Biochemist: A phenylalanine in a loop, with a proline beside it, marks this site on ferrous iron transport protein A from Bacillota.

The target reads: MPGTKPIDEPNGARRLTELIVGQAGTVASLAQDRPGTRKKLAALGLLPGTRVRLLQRFPSYLIQAGRTQIVLDAELAREIWVRSD

The starting minibinder, 74 residues long, reads: PPPLFAAFYRILLSKNPVEIIVLFNDGDLSDEEERDEIVKRARELLKEAKGGIRVRIVFFDDEDDGVITVDVTP

Structure prediction before any mutation:
């Protein structure tokens, strides 16, 4: 039997890719420690505490953050942790 | 690449977005001519939009964490 690894789901946060379309949440403070991801999130204005809503999964991830819509590839979307409502 | 601007097209049909930010995360997009073509295609789509939409394209290079940001207008 393969070893069971705990799901890395701190305090009810989920990866953006795990939300359903229409679901909203807040970017968690544990969004990423990887070097490139932090830069990407900063360039997109996706800071911890930012409210977002998932609008679309395909062909690309689309989220609403205030009056801005942000198009993300799947790799980056997987690295964004969101605490859902 | 998959429909490069299919997401743009859906967004341009959305009710009253003010700003759209698109991330391109592809190391082979470090070619200036390729970036210019992407920007040109985005501008063409904006000419078909109803207006009042801004597009910002963020090109990111995973290898050196380089970032290039382009604001696109019709």
């Amino acid at each position: 039997m393969p070893g069971t690894k705990p799901i890395d789901e701190p305090n009810g946060a989920r990866r953006l890719t795990e939300l359903i379309v229409g679901q909203a949440g807040t970017v968690a403070s544990l969004a990423q420690d990887r070097p490139g991801t932090r830069k990407k999130l900063a360039a997109l204005g996706l800071l911890p505490g930012t409210r977002v809503r998932l609008l679309q999964r395909f062909p690309s991830y689309l989220i609403q953050a205030g009056r801005t819509q942000i198009v993300l590839d799947a790799e980056l979307a997987r690295e964004i942790w969101v605490r859902s409502d | 690449p998959p429909p490069l601007f299919a997401a743009f097209y859906r967004i341009l049909l959305s009710k009253n977005p003010v700003e759209i930010i698109v991330l391109f995360n592809d190391g082979d997009l470090s070619d200036e001519e390729e970036r210019d073509e992407i920007v040109k295609r985005a501008r063409e789509l904006l000419k078909e939009a109803k207006g009042g939409i801004r597009v910002r394209i963020v090109f990111f290079d995973d290898e050196d964490d380089g970032v290039i940001t382009v604001d696109v207008t019709p």

Structural biologist: Every structure and binding outcome here is a prediction, with no measurement behind it. We compare each variant with the reference, the best design so far.

Biochemist: In the binder's first helix, S14 only grazes target Q69. Does S14A hurt or help predicted binding?

Structural biologist: Neither, so the reference stands. Alanine finds no lasting partner, and the hydroxyl seems dispensable.

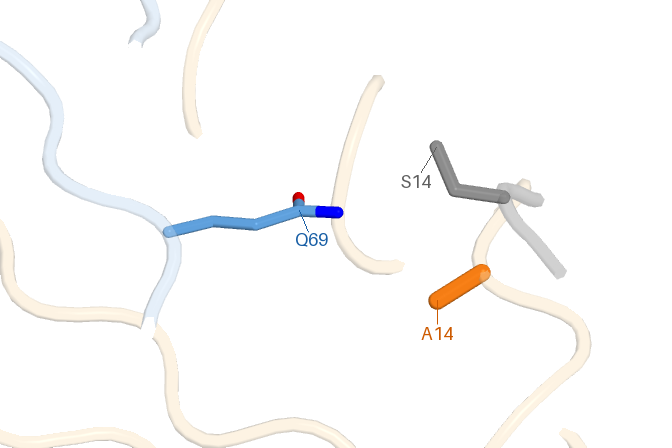
S14A beside target Q69, with the old side chain gray, the new one orange and the target blue. In every panel, a dashed line is a polar contact in that particular model; only those that persist from model to model count as bonds in the text.

Biochemist: E19, in the binder's first strand, touches and hydrogen-bonds to target T68 and pairs backbones with Q69. Which is predicted to bind more tightly, E19T or the reference?

Structural biologist: They look equivalent, so E19 stays. Threonine still touches target T68, and a new backbone bond with R67 may offset the lost hydrogen bond.

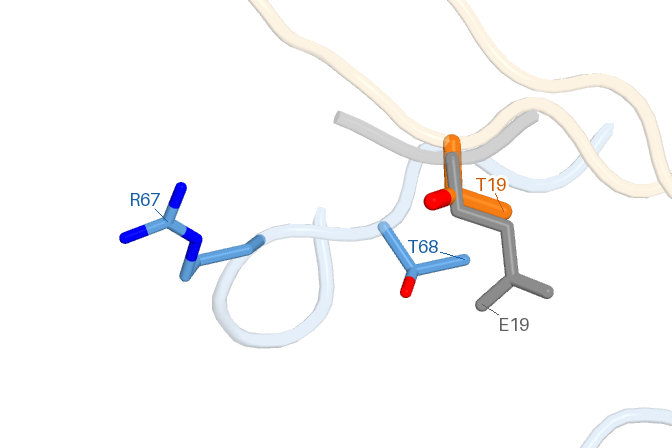
E19T with target R67 and T68.

Biochemist: Binder loop residue P17 rests against target Q69. Does P17L retain less predicted affinity?

Structural biologist: Yes, less. Leucine reaches the same residue, so the contacts don't explain the drop.

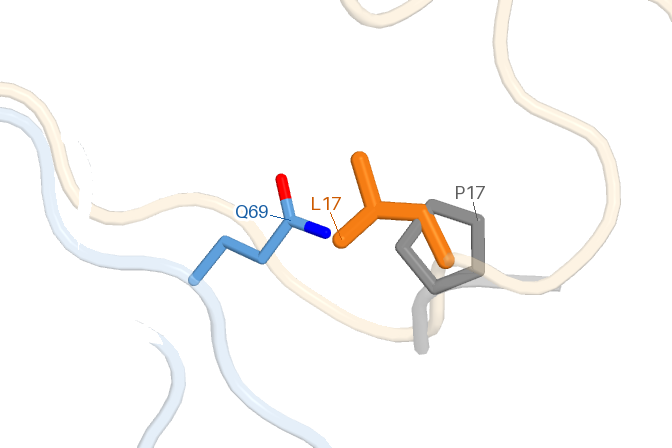
P17L with target Q69.

Biochemist: Back to binder E19 and its bond to target T68. With E19M alone, would modelled binding remain the same?

Structural biologist: No, it would decrease. Methionine keeps only the backbone pairing with target Q69. Glutamate and threonine both touch T68, which suggests that contact matters.

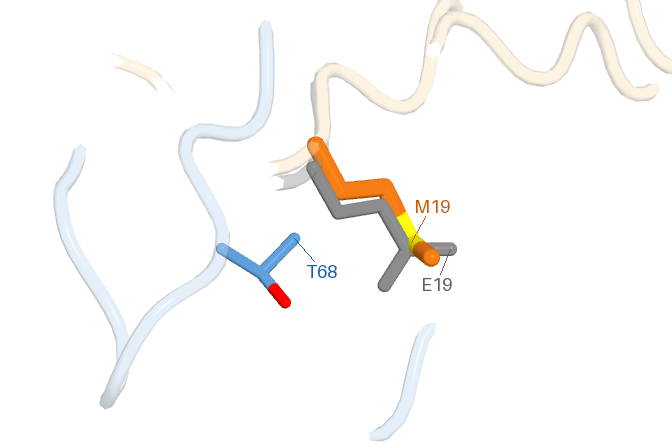
E19M with target T68.

Biochemist: On the same binder strand, I21 touches target L44, T68 and I70 and pairs backbones with Q69 and V71. Does I21V hurt or help?

Structural biologist: Neither, by prediction, and I21 stays. Valine loses target T68 but preserves the pairing and both hydrophobic contacts, which apparently suffices.

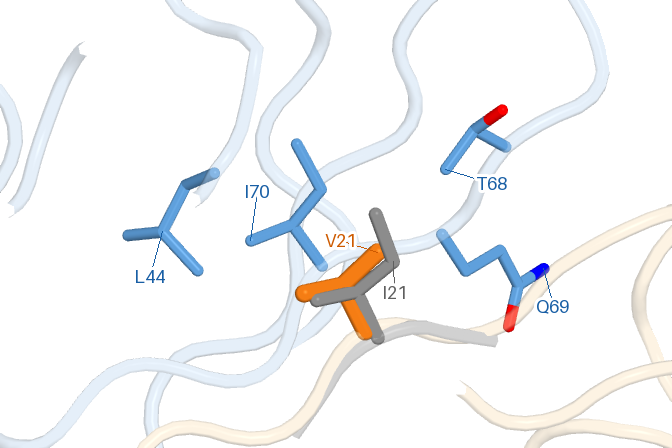
I21V with target L44, T68, Q69 and I70.

Biochemist: P17Y replaces the binder proline lying against target Q69. Which should bind more tightly, variant or reference?

Structural biologist: The reference, in the predictions. Tyrosine keeps the contact and even adds a hydrogen bond to it. Since leucine also falls short, proline's ring may hold the loop in a useful shape.

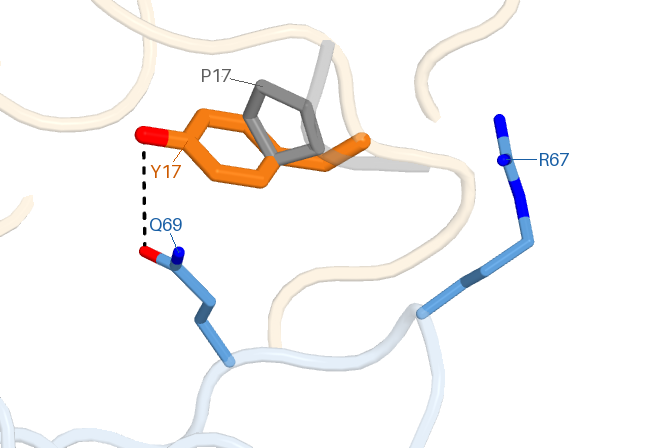
P17Y with target R67 and Q69.

Biochemist: L23, in the binder's first strand, nestles against target L44 and L76. Does L23S retain less computed affinity?

Structural biologist: No, it holds more and becomes the reference. Serine still touches target L44 and bonds to the V71 backbone through both its own backbone and its hydroxyl, extending the strand pairing. Binder V58 and F60 now reach target L44, perhaps because the smaller residue makes room.

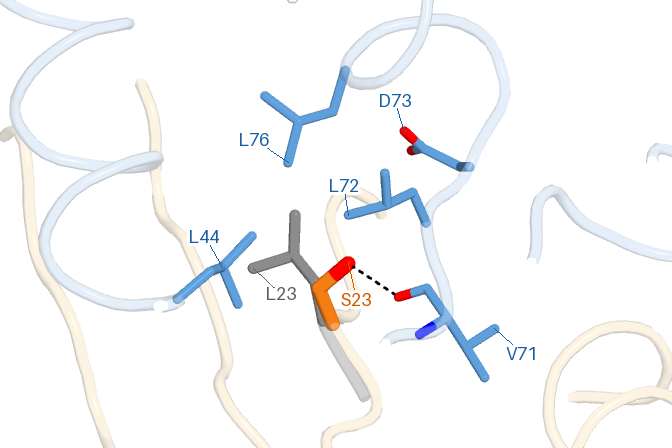
L23S with target L44, V71, L72, D73 and L76.

Biochemist: Binder loop residue V18 touches target R67 and pairs with its backbone. If V18A were the only difference, would predicted binding stay the same?

Structural biologist: No, it would increase, so A18 is carried forward. Both contacts persist, and binder R10 gains one with target L62. The local contacts offer no clear reason.

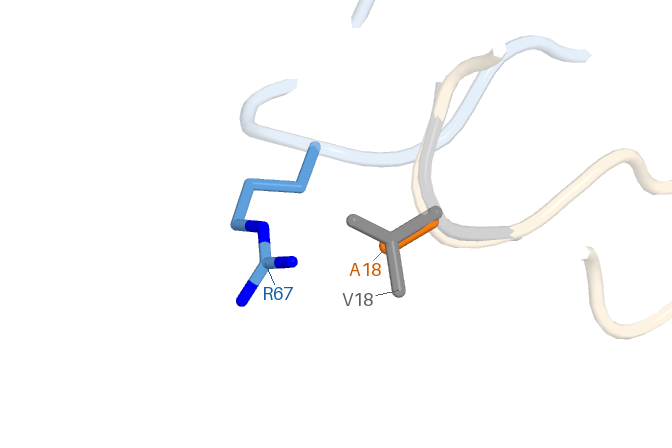
V18A with target R67.

Biochemist: D65, in a binder loop, meets target K39 through packing and a backbone hydrogen bond. Is D65V expected to hurt or help binding?

Structural biologist: Neither, so D65 stays. Valine hardly reaches that lysine, while binder F60 picks up target L76. The lysine contact may be worth little.

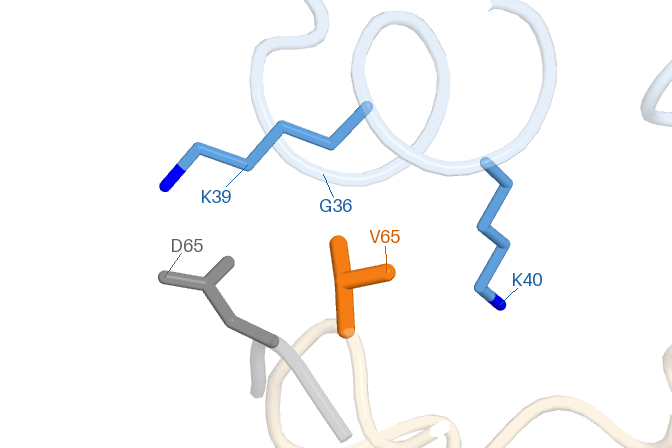
D65V with target G36, K39 and K40.

Biochemist: R10, in the binder's first helix, now lies against target L55 and L62. Between R10F and the reference, which has tighter modelled binding?

Structural biologist: Neither, and R10 remains. Phenylalanine touches both leucines and adds target Q69. Arginine's long hydrocarbon stem probably covers the leucines adequately already.

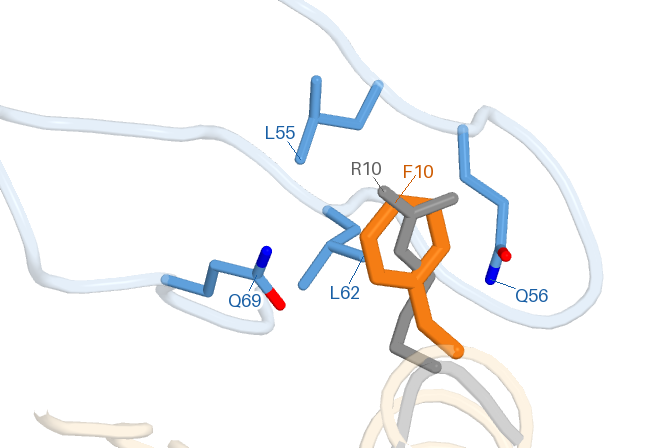
R10F with target L55, Q56, L62 and Q69.

Biochemist: D65W puts a large ring where the binder's aspartate meets target K39. Does it retain less predicted affinity?

Structural biologist: No, about the same, leaving the reference unchanged. Tryptophan keeps the backbone bond and leans on target P35 and G36. With such different side chains faring alike, this position looks peripheral.

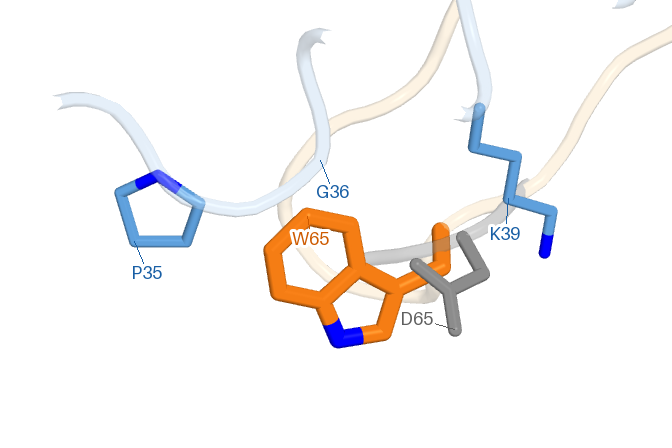
D65W with target P35, G36 and K39.

Biochemist: F60, in the binder's second strand, sits against target K40, A43 and L44. Would F60D alone leave computed binding the same?

Structural biologist: No, it would fall sharply. Of those three, aspartate touches only K40. The likely cost is replacing an aromatic cover over nonpolar surface with a short, charged group that prefers water.

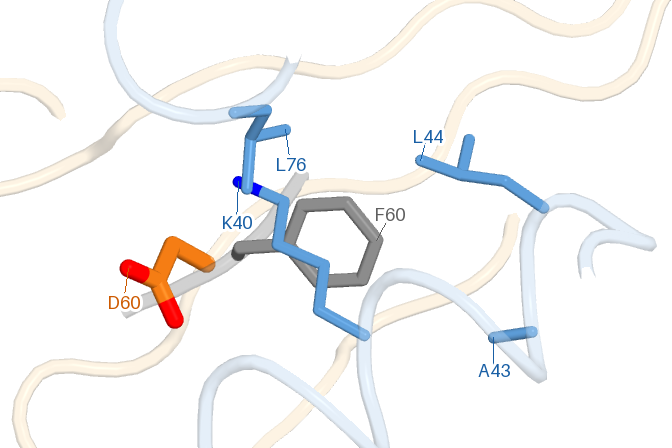
F60D with target K40, A43, L44 and L76.

Biochemist: Binder S23 touches target L44 and bonds to the V71 backbone. Does S23N hurt or help?

Structural biologist: It hurts predicted binding badly. Asparagine keeps the packing and backbone pairing but loses the side-chain bond, and binder N25 loses its bond to target K40. An unsatisfied amide in this tight spot could be worse than either a bonded hydroxyl or a nonpolar leucine.

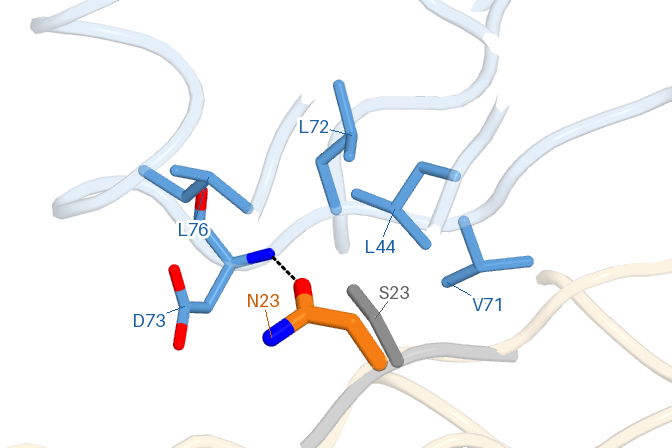
S23N with target L44, V71, L72, D73 and L76.

Biochemist: In the binder's loops, N25 hydrogen-bonds to target K40 and touches D73, while D62 just brushes target K40. Which is predicted to bind more tightly, N25V/D62Y or the reference?

Structural biologist: The reference. Valine contacts target D73 and L76, and tyrosine meets E75. Losing the bond to K40 may contribute, but the two changes can't be separated here.

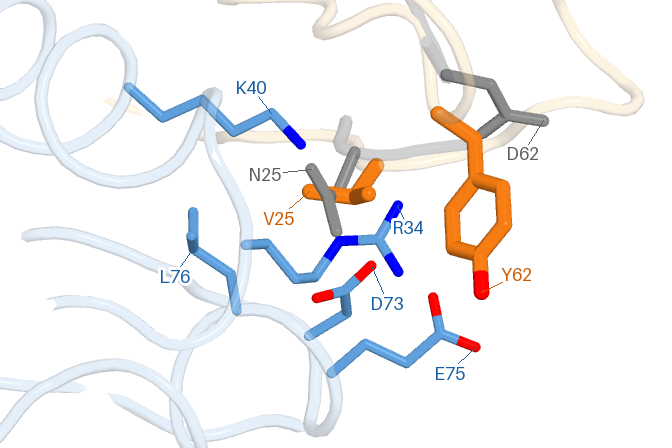
N25V/D62Y with target R34, K40, D73, E75 and L76.

Biochemist: N25P changes only that binder asparagine, the partner of target K40 and D73. Does it retain less modelled affinity?

Structural biologist: Yes, far less. Proline loses the hydrogen bond and scarcely meets target D73, and binder F60 slips off target A43. This charged patch probably prefers a polar partner, and proline may also distort the loop.

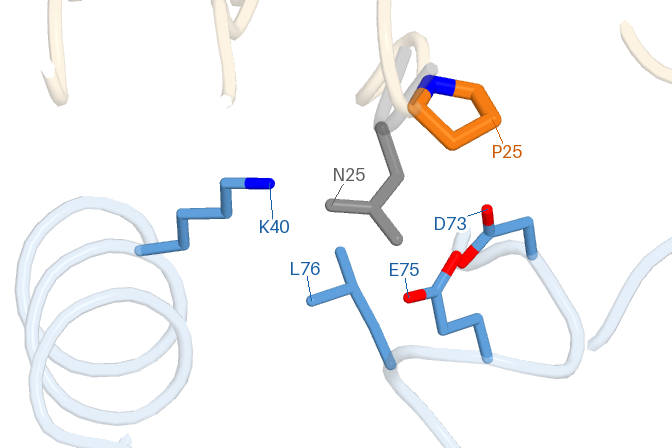
N25P with target K40, D73, E75 and L76.

Biochemist: Binder loop residue D61 has no persistent target contact. With only D61L, would predicted binding remain the same?

Structural biologist: No, it would increase, giving a new reference. Leucine has no stable partner either, but binder N25 gains a hydrogen bond to target E75, and both N25 and F60 reach target L76. Binder I21 loses target I70. The benefit looks indirect, perhaps through a repositioned loop.

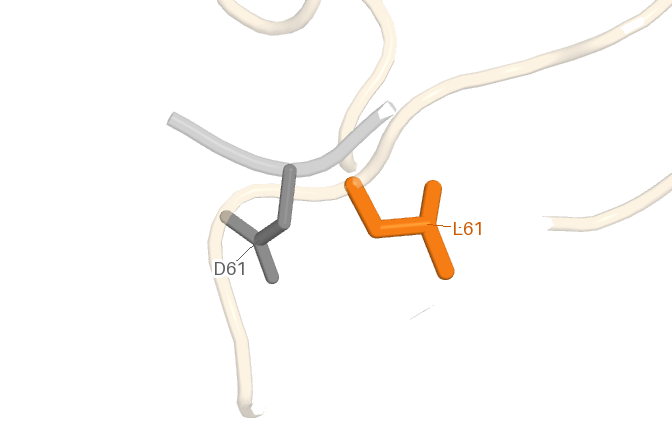
D61L, with no target residue near enough to draw.

Biochemist: Neither L4 in the binder's first helix nor D62 in its loop now touches the target consistently. Does L4A/D62G hurt or help?

Structural biologist: It helps predicted binding, and both changes are kept. The binder shifts its seating: A4 makes a backbone hydrogen bond to target S60, binder A7 meets target P59 and V71, and binder I11 meets target L62. The glycine has no regular partner. A better-seated helix may explain the gain, but neither change can be credited alone.

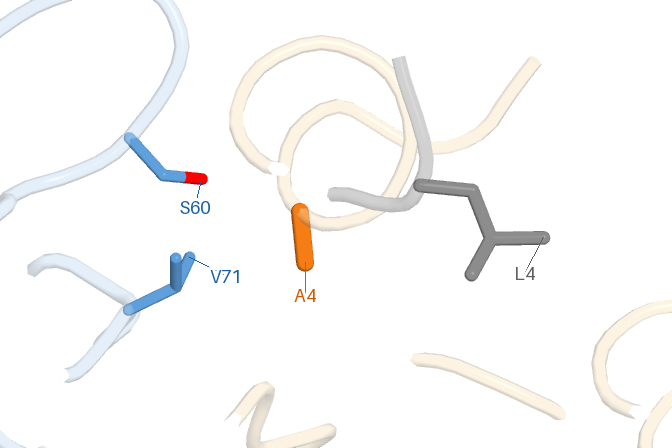
L4A with target S60 and V71, the old binder laid onto the new pose.

Biochemist: Which design comes out best overall?

Structural biologist: The one carrying L4A/V18A/L23S/D61L/D62G. It is predicted to bind far better than the start, and its interface is modelled with confidence.

Its sequence is: PPPAFAAFYRILLSKNPAEIIVSFNDGDLSDEEERDEIVKRARELLKEAKGGIRVRIVFFLGEDDGVITVDVTP

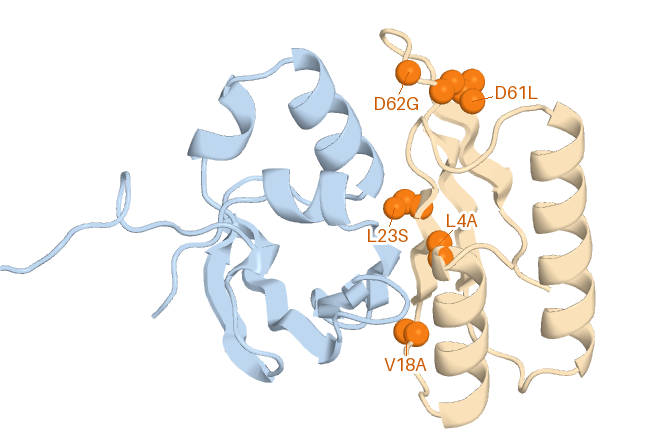
The final complex, with the target pale blue, the binder pale orange and side chains that differ from the start as orange spheres.

Biochemist: So what does this target want from a binder?

Structural biologist: The predictions favor a strand pairing with the target backbone at R67, Q69 and V71. Along the binder, that means proline at 17, alanine over valine at 18, glutamate or threonine at 19, a branched hydrophobic residue at 21, and serine at 23, whose hydroxyl reaches the target backbone.

They also favor an aromatic ring at binder 60 over target K40, A43, L44 and L76, asparagine at binder 25 among target K40, D73 and E75, and a helix presenting small residues toward target P59 and S60. Binder positions 10, 14 and 65 tolerate the changes tried, while 61 shows that a residue outside the interface can matter. In the binder, the predictions argue against replacing P17, and against methionine at 19, asparagine at 23, proline at 25 or aspartate at 60.